Q: The target is a metazoan profilin: MNQMQNLLHEALIATGHVENGAIIRKKDISLRASSAGFSLTNDQMERFVTAFRDPPRTREEGLYFNDRKYQCVRADTSSIYAKYEKIGVVLVKTGSLIVVGTYNDNMYPSVCVEAVEKLASYFKEKDK
The starting design is a 94-residue minibinder: MKNKKVKEEDKDNLSYIIYVIGLYMSGDKKRKYIEEHAEDNLKAKEKELKTLKKLYKKYGDSEKKFKYEDIEMSIKELIEALENIINAVKKLMQ

Folding the sequences together gives this model.
Amino acid sequence: MNQMQNLLHEALIATGHVENGAIIRKKDISLRASSAGFSLTNDQMERFVTAFRDPPRTREEGLYFNDRKYQCVRADTSSIYAKYEKIGVVLVKTGSLIVVGTYNDNMYPSVCVEAVEKLASYFKEKDK
Amino acid sequence: MKNKKVKEEDKDNLSYIIYVIGLYMSGDKKRKYIEEHAEDNLKAKEKELKTLKKLYKKYGDSEKKFKYEDIEMSIKELIEALENIINAVKKLMQ
Repeated sequence: MNQMQNLLHEALIATGHVENGAIIRKKDISLRASSAGFSLTNDQMERFVTAFRDPPRTREEGLYFNDRKYQCVRADTSSIYAKYEKIGVVLVKTGSLIVVGTYNDNMYPSVCVEAVEKLASYFKEKDK
Repeated sequence: MKNKKVKEEDKDNLSYIIYVIGLYMSGDKKRKYIEEHAEDNLKAKEKELKTLKKLYKKYGDSEKKFKYEDIEMSIKELIEALENIINAVKKLMQ
């Protein structure tokens, strides 16, 4: 079993506040793990990767995903939190990866954010 | 016998397993999500347990402890903790 796939489930999905998750490798823009039914296209993954290159621009323009623009609540070099109404997308960058989590209107955004940040922190420790 | 240096790959496996054990020990997981995914979680935990037992044979009774965040345990202690988790998840499936 893929360890990244297991961590998506155990660290994100099992909280009850992350609807979907993914782990993207920045170097080659490849999908390393994803929750069932959450198939990110190469264009979607590339947008997530490029969103970190100019955080002020991303904060101003928002994050385009699934045919809609999510407004950023936070956008800096490590983290982008974006929402549209009561749904949202959380991105956290590590040295080599982007950890992705989404939430829906039955979930607490702060719990989703915390879960994604904690998993990303694990990967940041492993990069050392 | 010389102190056996733990290979980087083995340290990575231990850190992963410690992190997973920590997710269960924190109590933040919702019971219904544990039950909902119990079969797959158990398959993963059984593989992790096999890995720990192989590492125990390799590094033995060194009593060396491995740490991630607030958890610091020997391989023997990790095996016991993981067995307790497996048994607890199995009981949820009954």
How does it sit?

A: Its first helix lays Y16, Y19 and L23 across a helical target surface that includes L7, A11, L119 and Y122. Binder Y24, K29 and K45 make polar contacts with target E10. All structures and binding changes here are computed from modelled interfaces, not measured.

Q: What does D12Y do?

A: Binder D12, in the first helix, rests against target K126. The substitution is predicted to impair binding severely. No reliable pose emerges, but a bulky ring may suit that lysine less than a small acid does.

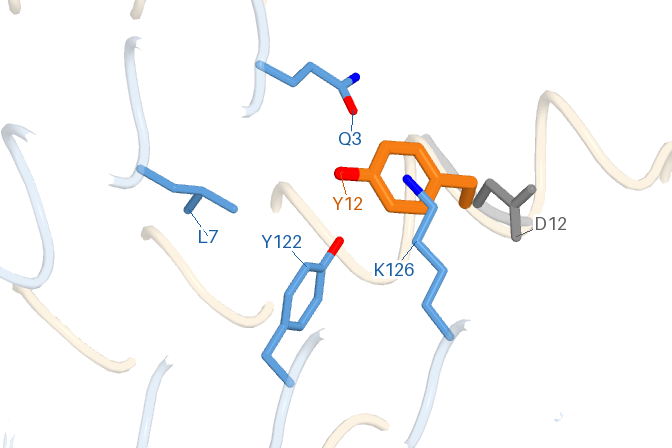
D12Y overlaid on the parent's pose, with the old side chain gray, the new one orange, and target Q3, L7, Y122 and K126 blue. Only one of the repeated predictions is pictured each time, with dashes for its possible hydrogen bonds; only those that persist from model to model count as bonds in the text.

Q: And S15R+Y68W?

A: Binder S15 grazes target Y122, while Y68, on a strand, lies against target Y122 and E125. This candidate underperforms its parent, the best design so far, in silico. Its placement is uncertain; either larger side chain might crowd Y122.

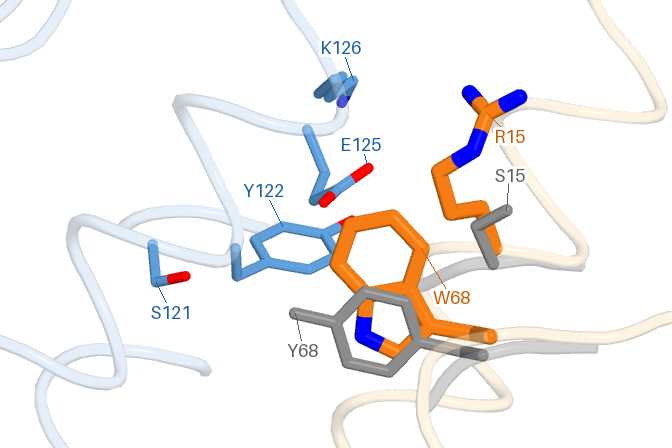
S15R+Y68W on the parent's pose, near target Y122 and E125.

Q: What about K45H?

A: Binder K45, in the second helix, forms a salt bridge with target E10. The candidate is predicted to bind far more weakly. Its pose is unresolved, but histidine, shorter and mostly neutral, probably cannot sustain the bridge.

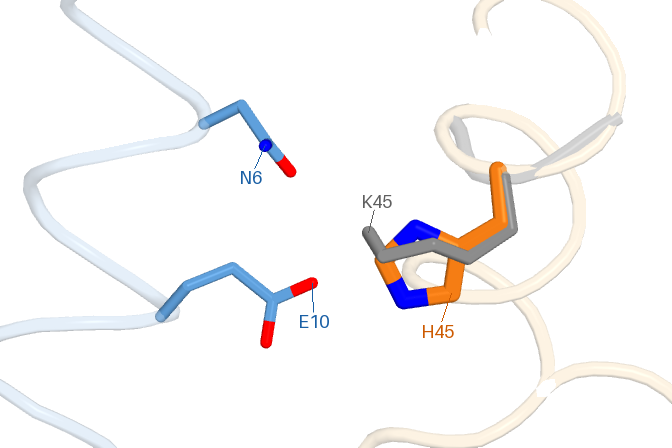
K45H on the parent's pose, near target N6 and E10.

Q: How does Y33L fare?

A: Binder Y33, also in the second helix, covers target A14 and G16. Leucine is inferior by the score. No dependable pose shows why, though it may cover this patch less fully than a ring.

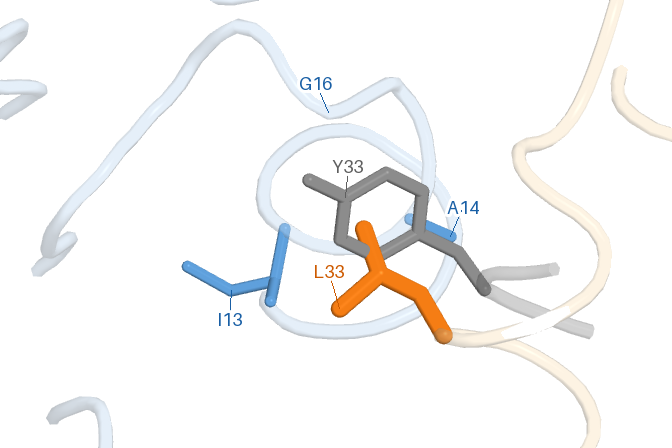
Y33L with target I13, A14 and G16.

Q: What happens with Y16N+E69W?

A: Binder Y16 sits against target Q3 and L7 and hydrogen-bonds to N6; loop residue E69 only brushes target K118. The pair is predicted to diminish binding sharply. Losing the tyrosine's packing is a plausible cause, but the geometry is uncertain and the tryptophan may contribute.

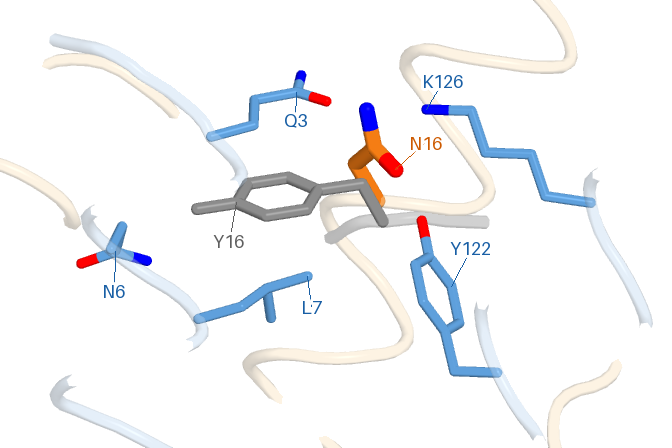
Y16N on the parent's pose, near target Q3, N6 and L7.

Q: And Y16V alone?

A: This replaces the same ring beside target Q3, N6 and L7. It is far inferior by the score, with no trustworthy pose. Valine is nonpolar but short, suggesting that the position needs reach and perhaps a hydroxyl.

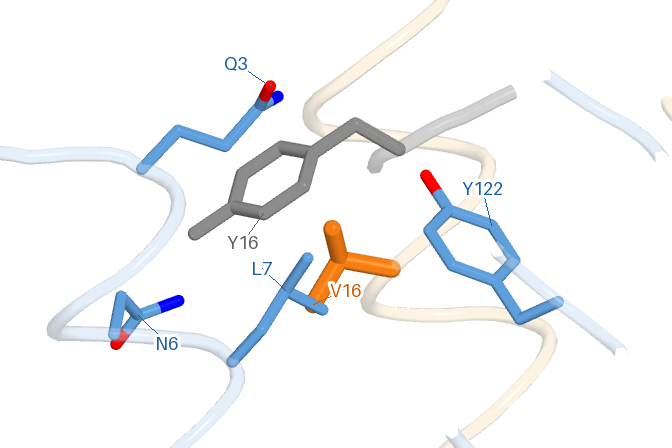
Y16V with target Q3, N6, L7 and Y122.

Q: What of Y19L+L23N?

A: Binder Y19 nestles among target L7, A11, K118, L119 and Y122, and L23 meets target E10 and A11. The candidate underperforms heavily in silico, so the starting design remains the parent. New contacts are unclear, but removing a ring and making a leucine polar probably erodes the nonpolar center.

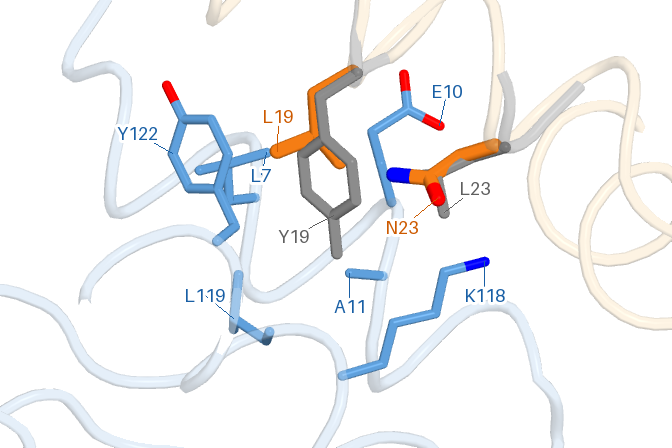
Y19L+L23N on the parent's pose, near target L7, E10, A11 and L119.

Q: How about Y19F+S26D?

A: Binder Y19 occupies that central site, while S26, later in the helix, has no lasting target contact. The pair is predicted to improve binding and becomes the parent. F19 keeps a ring against target L7, K118, L119 and Y122, and D26 forms a salt bridge with K118. Shedding a hydroxyl in nonpolar surroundings or adding the charge pair could each help; neither is tested alone.

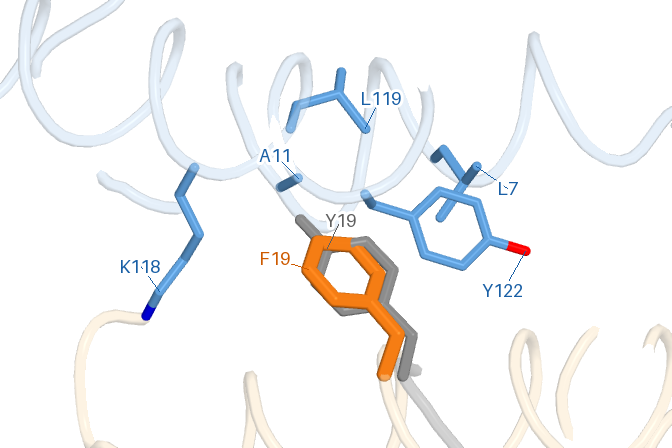
Y19F with target L7, A11, K118, L119 and Y122.

Q: What does K29V do?

A: In this parent, loop residue K29 hydrogen-bonds to the backbone of target E10 and touches A14. Valine is predicted to boost binding greatly and is carried forward. It keeps the A14 contact, while binder K30 now meets target T15 and binder N13 hydrogen-bonds to target Q3. A compact nonpolar group may let the loop settle closer, outweighing the lost bond.

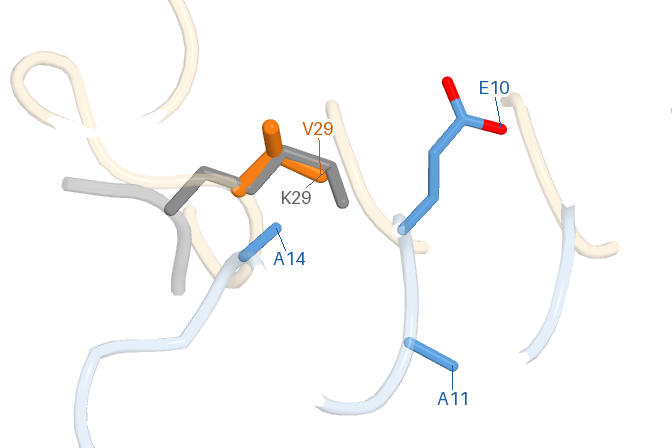
K29V with target E10, A11 and A14.

Q: And F19V+E69Y?

A: Binder F19 lies among target L7, A11, K118, L119 and Y122, whereas E69 skims target S121. This candidate is predicted to bind much more weakly and cannot be placed reliably. Valine probably underfills the central site, though the tyrosine's share is unknown.

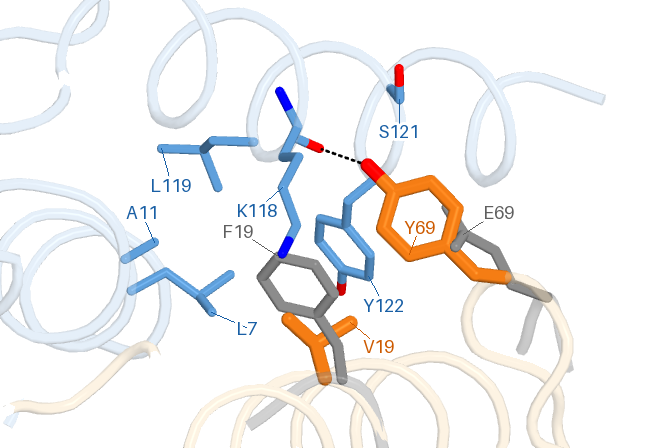
F19V+E69Y with target L7, L119, S121 and Y122.

Q: What about V29S?

A: Binder V29 leans on target A14. Serine is far inferior by the score. It makes no steady contact, and although binder K30 now touches A14, their backbone hydrogen bond disappears, as does the salt bridge from binder D28 to target K118. Valine's packing seems to position the whole loop.

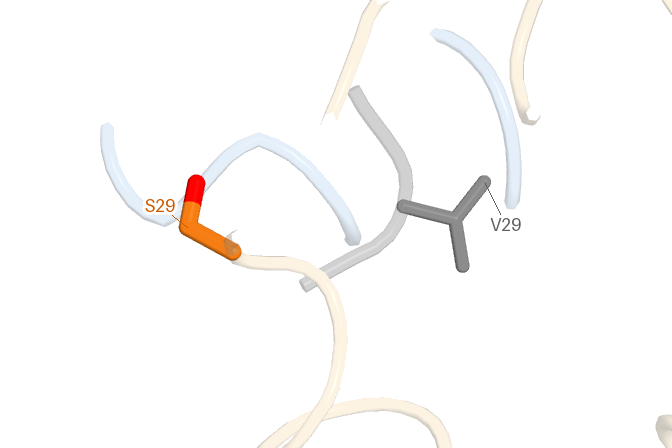
V29S with the old binder laid onto the new pose and no target residue near enough to draw.

Q: How does Y16L+K45L fare?

A: Binder Y16 engages target Q3, N6 and L7, and K45 pairs with target E10. Together the substitutions are predicted to impair binding greatly. The pose is uncertain, but leucines can supply neither the hydrogen bond nor the salt bridge, so both losses may matter.

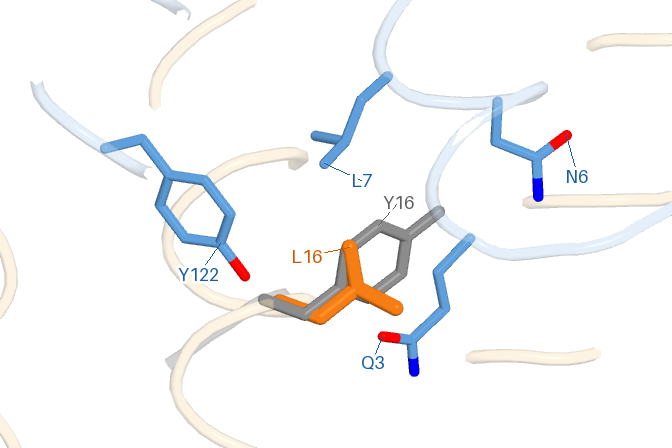
Y16L on the parent's pose, near target Q3, N6 and L7.

Q: What happens with Y68Q+E69G?

A: Binder Y68 rests on target Y122 and E125 and hydrogen-bonds to the Y122 backbone; E69 hardly reaches target S121. The candidate outperforms in silico and becomes the parent. Q68 still touches Y122, and both its side chain and the G69 backbone hydrogen-bond to E125. These bonds may explain the gain, as may removing an acid near E125, but credit cannot be divided.

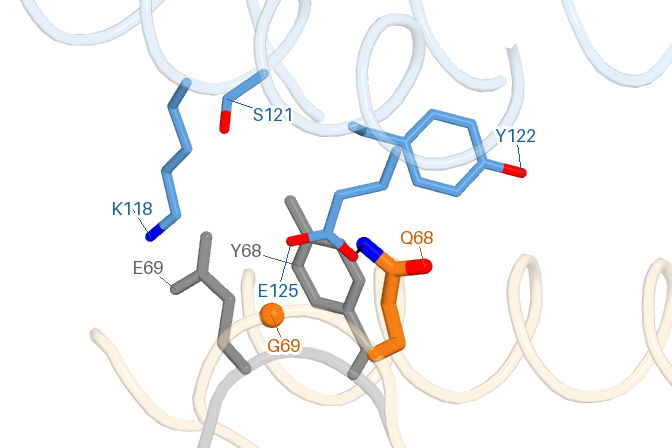
Y68Q+E69G with target K118, S121, Y122 and E125.

Q: And F19R+D28G?

A: Binder F19 fills the central site, and loop residue D28 pairs with target K118. The combination is predicted to diminish binding steeply, leaving no credible pose. Arginine would bring positive charge into nonpolar surroundings beside K118, while glycine removes an acidic partner; either could be costly.

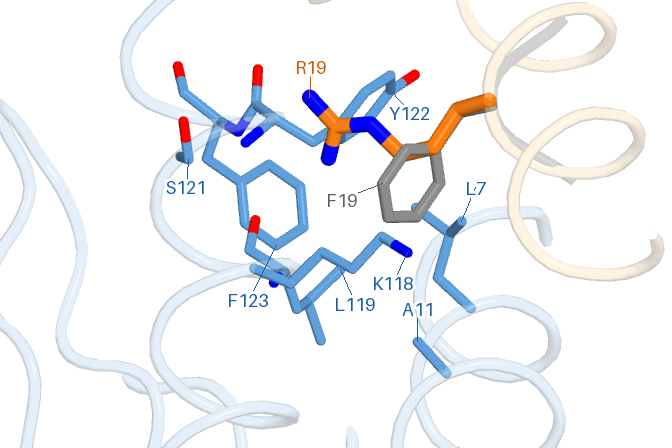
F19R on the parent's pose, near target L7, K118, L119 and Y122.

Q: What of S15Y+Y16L?

A: Binder S15 just reaches target Y122, while Y16 contacts target Q3, N6 and L7. The candidate is predicted to bind more weakly. Y15 still only grazes Y122; L16 lies against Q3, L7 and Y122 but lacks the hydrogen bond to N6, a possible reason for the decline.

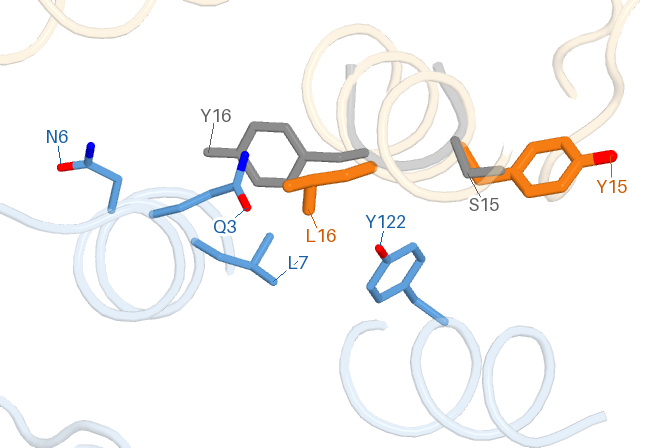
S15Y+Y16L with target Q3, N6, L7 and Y122.

Q: How about Y33L+Q68Y?

A: Binder Y33 now spans target H9, I13 and A14, and Q68 touches target Y122 and bonds to E125. This pair underperforms by a wide margin in silico. L33 retains only A14, while Y68 regains its earlier contacts. Binder V29 loses target A14 and G69 loses its bond to E125, although binder Y16 and H37 pick up target Y122 and H9, respectively. Both edges of the interface appear to loosen, and neither substitution can take all the blame.

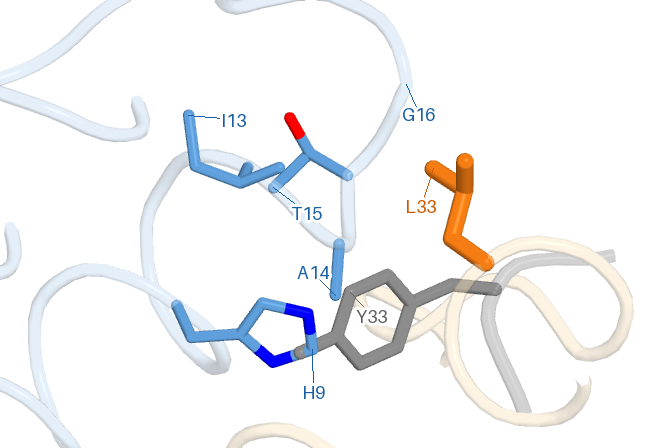
Y33L with target H9, I13 and A14.

Q: Which design comes out best?

A: The one carrying Y19F+S26D+K29V+Y68Q+E69G, which has a confidently modelled interface and is predicted to bind far more tightly than the start: MKNKKVKEEDKDNLSYIIFVIGLYMDGDVKRKYIEEHAEDNLKAKEKELKTLKKLYKKYGDSEKKFKQGDIEMSIKELIEALENIINAVKKLMQ

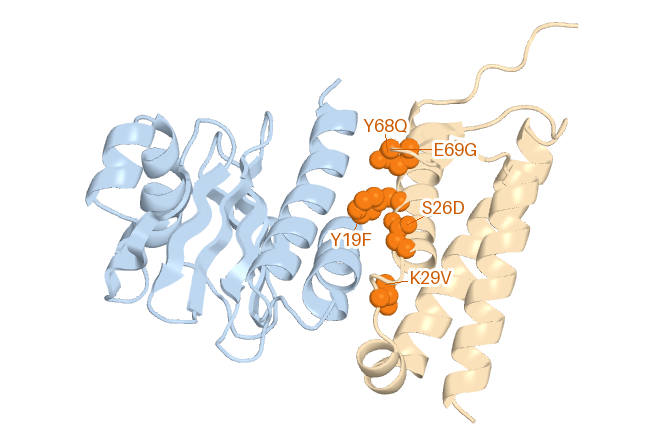
The whole final complex, target pale blue and binder pale orange, with side chains that differ from the start as orange spheres.

Q: What does this target want from a binder?

A: The predictions favor an aromatic center: binder F19 among target L7, A11, L119 and Y122, supported by L23, with Y16 reaching target N6. Around target A14, they favor compact, nonpolar V29 and the broad ring of Y33.

Complementary polar groups surround this center: binder K45 and Y24 for target E10, D26 and D28 for target K118, D12 for target K126, and Q68 with the G69 backbone for target E125. Some of these preferences rest only on contacts or paired substitutions.

The predictions argue against shrinking the binder's rings at 16, 19 or 33, putting charge at 19, making 29 polar, placing a bulky ring at 12, or removing the positive charge at 45.